Redesigning an antibody Fv against a bacterial four-helix bundle protein

The target is a bacterial four-helix bundle protein: MRDFRSLDVWRKSHALTLQIHRLTEAFPKAESAGLGGTMRRWSANMTMKIAEACGRDTPFDYVASLRQSRGFATELEYQLLLARDLTFLVEGSYDPIQNDLVEVRKMLTGLIRSQAV

The starting Fv, with its heavy chain (HC) and light chain (LC) each numbered sequentially: VH: DVQLQESGPSLVKPSQTLSLTCSVTGDSITDEDFSWIRKFPGNRLEYMGYVNYIGNTYYNPSLKSRISITRDTSKNQYYLDLNSVTTEDTATYYCANLRRGYWGQGTLVTVSA VL: DIVLTQSPATLSVTPGNSVSLSCRASQSVGSALHWYQQKSHESPRLLIKAATNLMSGIPSRFSGSGSGTDFTLSINSVETEDFGMYFCQQSFIYPVTFGGGTKLEIK

Predicted starting complex, target first:
């Protein structure tokens, strides 16, 4: 089994999860419990599925967990866009967060493709 | 390729509404976000708020009950209204696109009886 | 609100020498810290975006470093046109906030 802490995609995903938690605390109170809560859950789930993959017994299950992580990353990408358009994210802060999230999604795609499944 | 130009009165009486216009050339305001920032005497900068490309706004809580930011997409113009001004609202007012780092030259507004 | 503290308030330098300007945030802003130059009677000019990214058209003698709470703008071999005010701006959380500025003046 891989140690998830050794994966660059996990480190970047974890850092992004922490950033999302800090950012969503600054949302308006009702929105922090609503969209903010959803964003925190999805970012945490994205990262947890990478860790879950490292505990899987077969290459097929390893890839399945990574695909689930990528699913959360994609949905989080929409949630970020929504937060921007509703003015919950600071003007100009969307681009760097979006770039980091896209990079995580690309890293997950590359890792999935590197497997013989 | 984007230029921003503030216009409006240079003198406003206390308790009146300060109204400023930002005229934008080079881009449609339907494509970008625009902010109002002011610089007080003594060089302190304060972010006042912005309107995004679809027309939603954010206002600094320090100003929320007094500020309104609107736009007219047909004229490529942004508008700032600040109600119930006092002498403490004397400042140089800028419009800006902070995402790209474009700022207008600023307009000094003095609030005095 | 995130407070950005710039030091020194005034920095006197002989052209040709190098300088560093500091911006410290009261809490982490990640890399969402930007540097501006404003000369007398001019618009602010964005120099560095996201702590380290030099904007197009800005001379390579300007560079930025740092992350989290401690940020530095460096000017290698200061030229006479570099005189003016420099301020940092964070875009991590609302409201957007700005540093108090550093005045760079010729010694």

All structures and binding effects here are computed, not measured.

Each variant is compared with the template, the best design so far. The first combines HC S35D and T57I with LC S91R and F92V. HC S35 hydrogen-bonds to target E91, HC T57 and LC S91 only graze the target, and LC F92 rests against target Q19, R22 and L23. Given these replacements, predicted binding drops sharply, and the model cannot place the Fv reliably. An acid beside target E91 and a smaller side chain against the helix are both plausible causes.

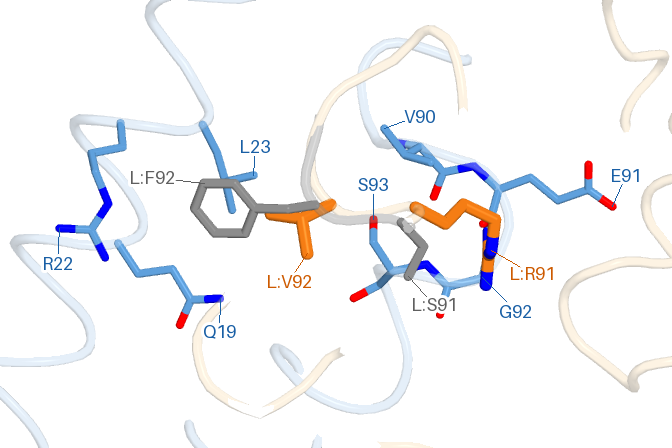
LC S91R and F92V on the template's pose near target R22, L23 and E91, with old side chains gray, new ones orange and target residues blue. Each close-up shows one of several predicted models, with close polar atoms joined by dashes; a bond that most other predictions lack is treated as absent in the text.

The next variant pairs HC S35D with HC N52D. In CDR-H2, N52 hydrogen-bonds to the backbone of target D85 and touches T87. Predicted recognition of the target is far poorer than in the template, with no dependable pose. Both replacements put negative charge near target acids, so repulsion is a reasonable inference.

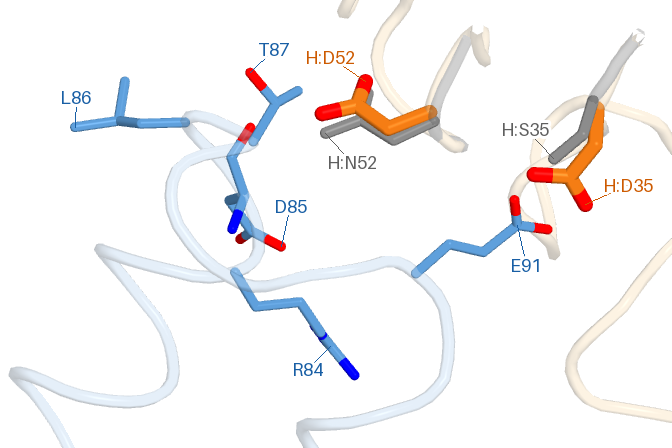
HC N52D and S35D on the template's pose, with target D85, T87 and E91.

HC N52H and LC F92N change the residues that meet target D85 and the helix around target L23, respectively. In silico, affinity declines steeply, and the placement is uncertain. Histidine may not reproduce the amide's backbone hydrogen bond, while asparagine offers little surface to a leucine.

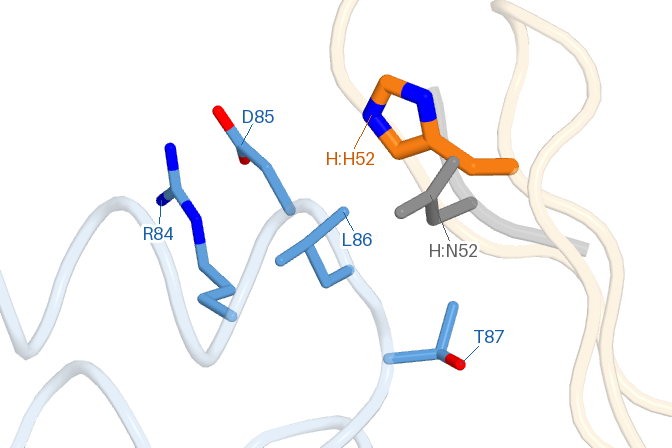
HC N52H on the template's pose beside target R84 through T87.

Next come HC S35F, N56Y and T57V with LC I93Y. Besides the contacts of S35 and T57, these touch on the hydrogen bond from HC N56 to the target D85 backbone and the fit of LC I93 against target L23 and A26. Grafting them onto the template greatly loosens its predicted grip, leaving no trustworthy pose. Three new aromatic rings may crowd the interface, though none is tested alone.

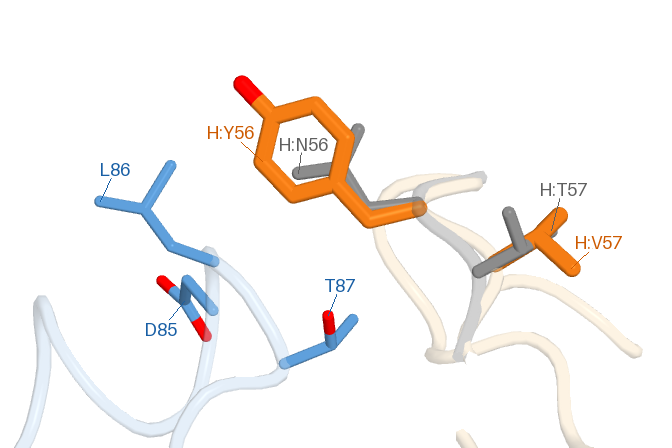
HC N56Y and T57V on the template's pose near target D85, L86 and T87.

HC D33Y replaces a CDR-H1 residue lying against target E91. With this replacement, modelled binding drops, and no clear pose emerges. Removing an acid next to an acid sounds helpful, but the ring may be too bulky here.

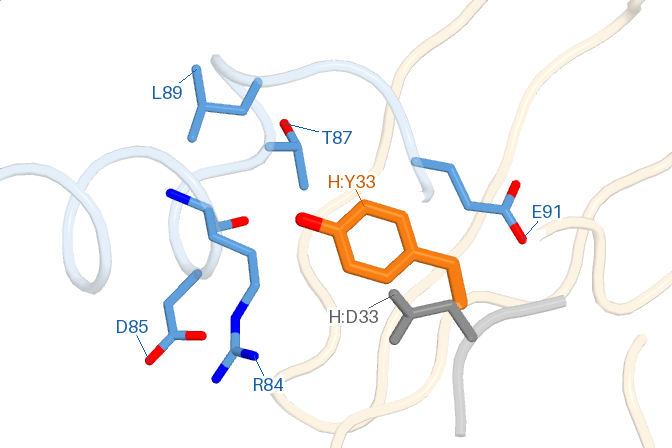
HC D33Y on the template's pose among target D85, T87, L89 and E91.

LC S91E and Y94F both fall in CDR-L3. S91 brushes target V90, E91 and S93, while Y94 covers the target's F88–V90 loop and hydrogen-bonds to the backbone of L89 and E91. In this variant, predicted recognition is greatly improved, and it becomes the template. LC E91 lies along target V90 through G92 and forms a backbone-to-backbone hydrogen bond with target S93. LC F94 keeps the loop contacts without the hydroxyl's bonds. Elsewhere, HC R99 meets target E91 as HC Y50 and L98 lose contact with it, and LC S28 bonds to target R22. A closer seating of CDR-L3 may explain the gain, which belongs to the pair.

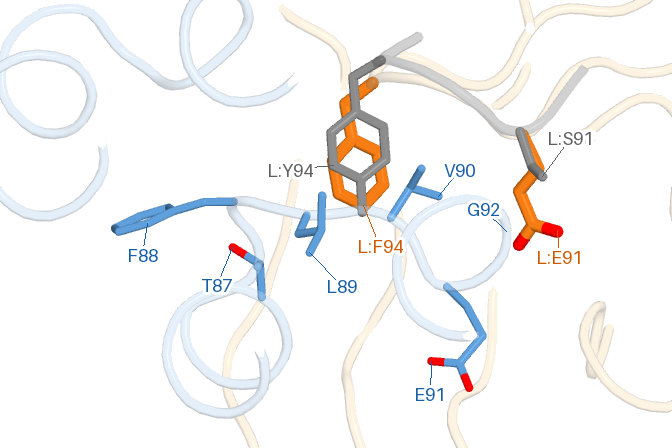
LC Y94F and S91E beside target T87 through G92.

The following variant reverses both, with LC E91S and F94Y, and adds HC E32G and LC V96I. HC E32 has no lasting target contact, and LC V96 just reaches target V90. Computed affinity declines relative to the template. LC Y94 and I96 both contact the target loop, and HC R99 pairs with target D95, but LC S91 retains only the backbone bond to target S93. Lost packing along target V90 through G92 may contribute.

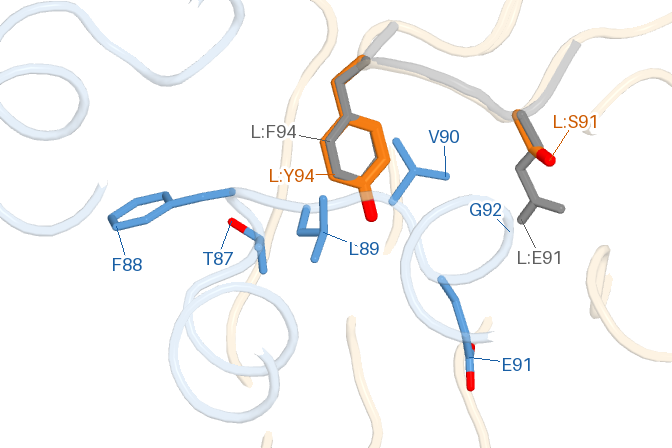
LC F94Y and E91S against target T87 through G92.

HC Y53R and LC F92Y come next. Y53 leans on and hydrogen-bonds to target D85, while F92 touches target R22 and L23 and bonds through its backbone to S93. Grafting the pair onto the template markedly weakens its predicted hold. The pose is too uncertain to explain the loss or assign it to either replacement.

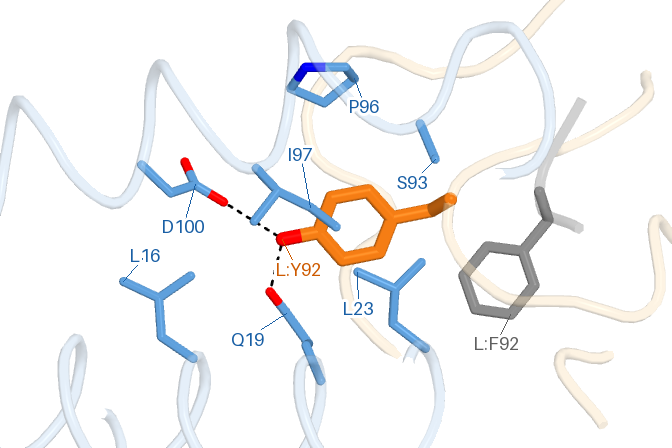
LC F92Y near target Q19, L23, S93 and P96.

HC Y53S and I54K alter neighbors that both press against target D85. Given this pair, predicted binding falls steeply, without a reliable pose. Lysine could in principle pair with the aspartate, but giving up both the ring and the branched side chain probably strips away too much packing.

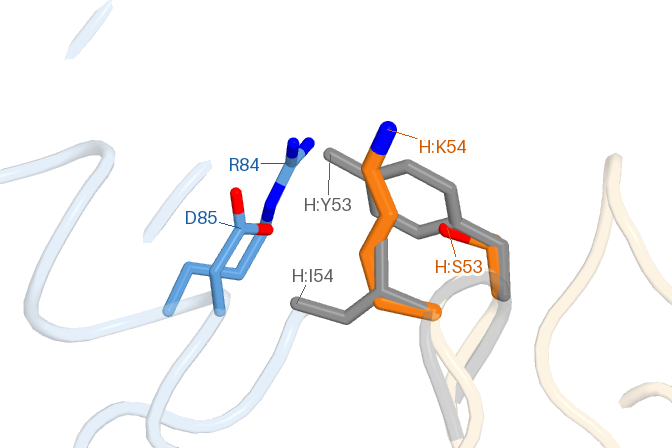
HC Y53S and I54K on the template's pose beside target R84 and D85.

LC E91S, F92Y, I93V and F94N rewrite the CDR-L3 stretch that meets target R22, L23, A26 and F88 through S93. Predicted recognition is about equal to that of the template, which stays. LC S91 makes only faint contact, Y92 turns to target Q19 and R22, and V93 covers target L23 and A26. LC N94 hydrogen-bonds to the backbone of target F88 and L89. HC S35 and Y47 now bond to target E91, and HC Y50 to the target L89 backbone. These polar contacts seem to compensate for the missing ring.

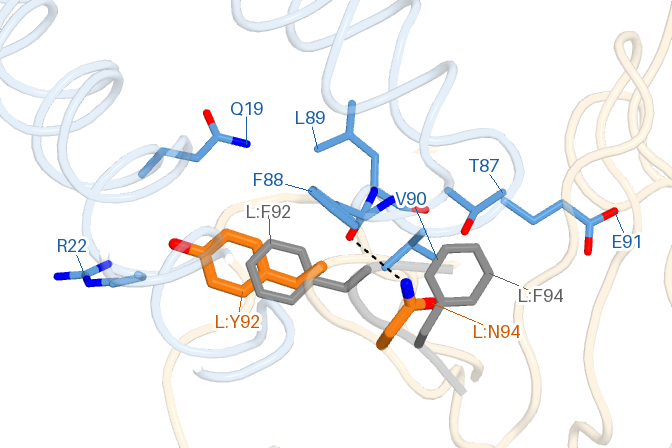
LC F94N and F92Y with target Q19, R22 and T87 through E91.

Another variant takes only LC E91S and F92Y, changing the residues against target V90 through G92 and against R22 and L23. In silico, affinity falls far below the template's, and the Fv finds no convincing placement. The previous variant tolerated this pair alongside I93V and F94N, which suggests that the CDR-L3 positions depend on each other.

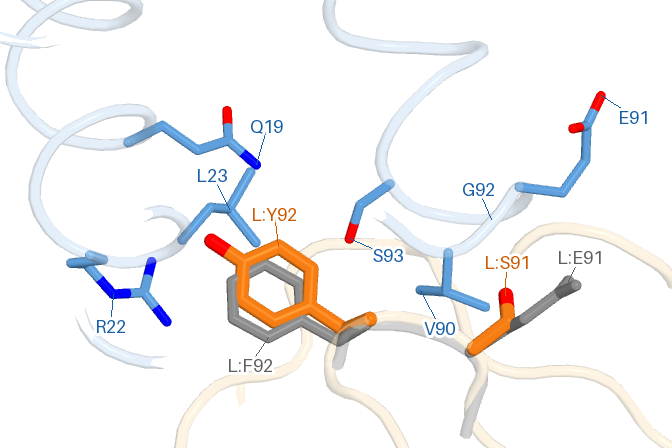
LC F92Y and E91S on the template's pose near target R22, L23 and V90 through S93.

HC Y53N and R99K are combined with LC I93F and F94W. The old residues contact target D85, E91, A26 and the F88–V90 loop, in that order. Grafting these onto the template loosens its modelled grip considerably, and the pose is unresolved. Two enlarged neighbors may overfill CDR-L3, although the HC replacements could matter as much.

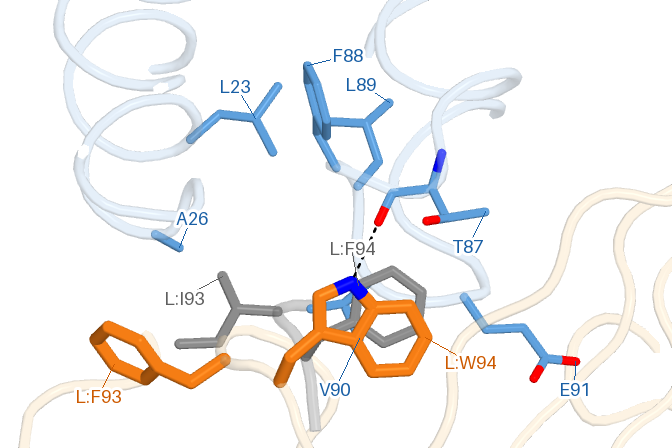
LC F94W and I93F near target L23, A26 and the T87–V90 loop.

Next, HC Y50L joins LC A32Q, F92Y and F94Y. HC Y50 rests on target T87, LC A32 skims target G92, and the two phenylalanines meet target R22 and L23 and the F88–V90 loop. With these replacements, predicted binding rises, and the variant becomes the template. LC Q32 lies against target G92 and hydrogen-bonds to its backbone, Y92 stays on target L23, and Y94 spans target T87 through V90. HC L50 loses steady contact, but HC Y58 takes up target T87 and HC Y53 bonds to target R84. The bonds from LC S28 to target R22 and LC E91 to target S93 disappear. Glutamine suits the exposed backbone of a glycine, though its share of the gain cannot be separated.

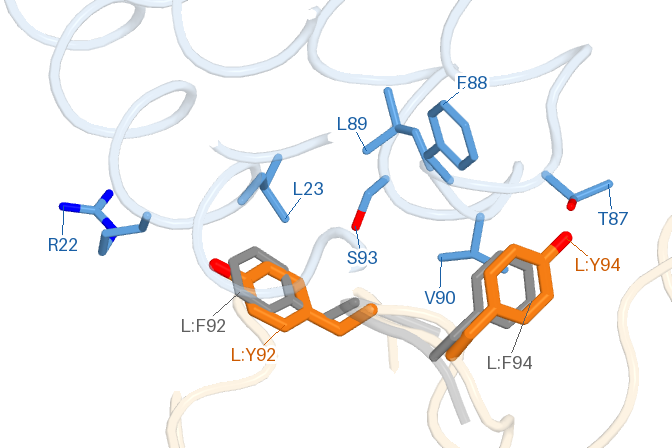
LC F94Y and F92Y with target R22, L23 and T87 through V90.

HC Y53R is now tried alone, replacing a tyrosine that hydrogen-bonds to target R84 and D85 and leans on D85. Predicted recognition is improved over the template, and the replacement is carried forward. HC R53 lies along target R84 and forms a salt bridge with target E91. That bridge likely outweighs the like charges of the two arginines and a new approach of HC E32 to target E91. Both halves of the earlier HC Y53R and LC F92Y pair are now in the template, so their effects appear to depend on context.

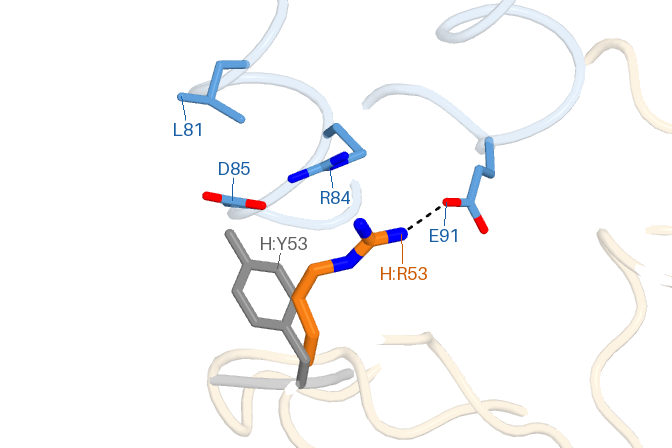
HC Y53R among target L81, R84, D85 and E91.

HC D33E, T57A, Y58L and R99V follow. D33 sits near target E91, T57 and Y58 touch target T87, and R99 forms a salt bridge with target E91. Computed affinity declines sharply. HC A57 and L58 still reach target T87, and HC V99 still touches target E91, but the bridge is gone while HC E33 keeps a negative charge nearby. LC Y94 also slips off target F88 and L89. Poorer charge balance and thinner loop coverage probably both contribute.

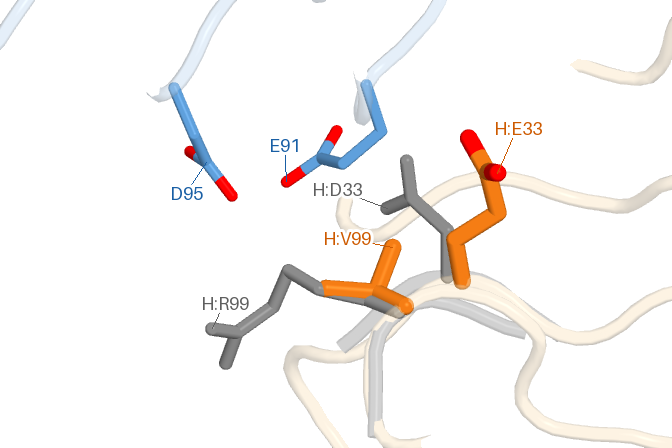
HC R99V and D33E near target E91 and D95.

LC E91H replaces a glutamate that lies against target V90 and G92 and hydrogen-bonds to the G92 backbone. Grafting it onto the template leaves the predicted grip essentially unchanged, so the glutamate stays. LC H91 covers target V90 through G92 and regains the backbone bond with target S93. HC R99 pairs with target D95, while LC Y94 loses target L89. A negative charge thus seems unnecessary at LC 91.

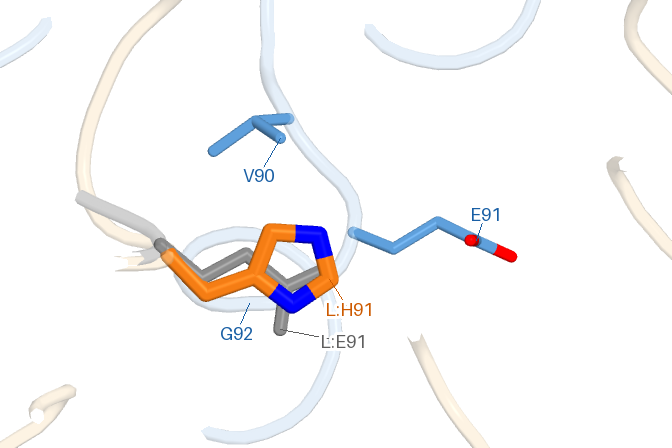
LC E91H against target V90, E91 and G92.

LC Q32S and Y94L shorten the side chains resting on target G92 and the T87–V90 loop. Given this pair, predicted binding drops. LC S32 keeps the hydrogen bond to target G92 but not the packing, LC L94 reaches only target V90, and HC R99 loses its bridge to target E91. Leucine seems to offer neither a ring's breadth nor asparagine's hydrogen bonds, though either replacement could be responsible.

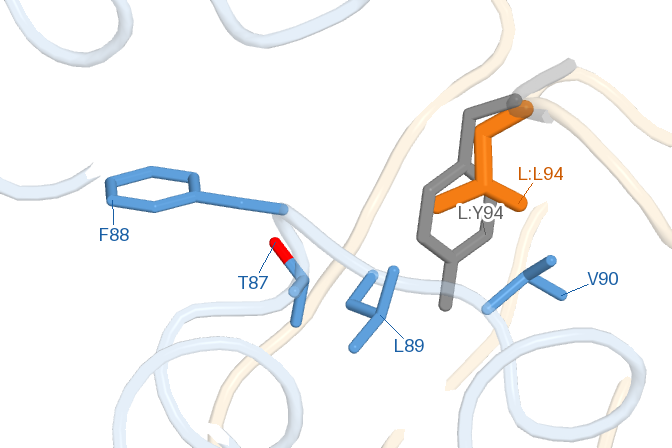
LC Y94L beside target T87, F88, L89 and V90.

The best design overall is the template completed by HC Y53R, and it is predicted to bind far better than the start, with a well-defined interface. It also carries HC Y50L and LC A32Q, S91E and F92Y, with LC 94 back at tyrosine: VH: DVQLQESGPSLVKPSQTLSLTCSVTGDSITDEDFSWIRKFPGNRLEYMGLVNRIGNTYYNPSLKSRISITRDTSKNQYYLDLNSVTTEDTATYYCANLRRGYWGQGTLVTVSA VL: DIVLTQSPATLSVTPGNSVSLSCRASQSVGSQLHWYQQKSHESPRLLIKAATNLMSGIPSRFSGSGSGTDFTLSINSVETEDFGMYFCQQEYIYPVTFGGGTKLEIK

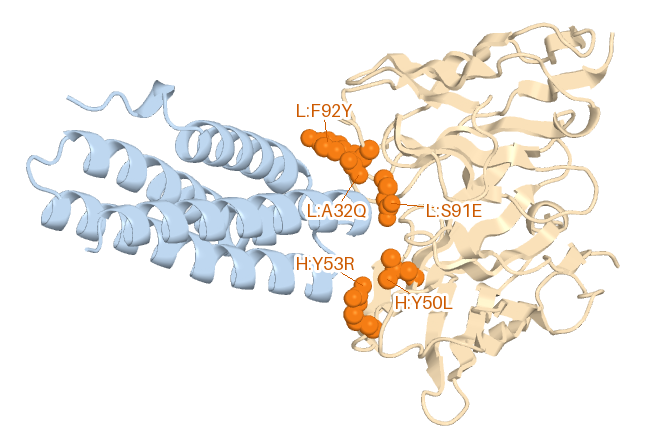
The final complex, with the target pale blue, the Fv pale orange and side chains that differ from the start as orange spheres.

The predictions favor a binder that covers the target's T87–V90 loop and offers positive charge to target E91. That means tyrosine or phenylalanine at LC 94, HC Y58 on target T87, and arginines at HC 53 and 99, with the gain from HC R53 seen only in the later template. Around target G92, they favor glutamine at LC 32 and a side chain with some reach, glutamate or histidine, at LC 91. An aromatic LC 92 and a medium aliphatic LC 93 suit the helix at target L23 and A26, while HC N52 and N56 bond to the target D85 backbone and HC I54 rests against that residue.

The predictions disfavor tyrosine at HC 33. With less certainty, since these came in combinations, they argue against aspartate at HC 35 or 52, bulky rings at HC 35 or LC 93, small side chains at HC 53 or LC 92, and giving up HC R99.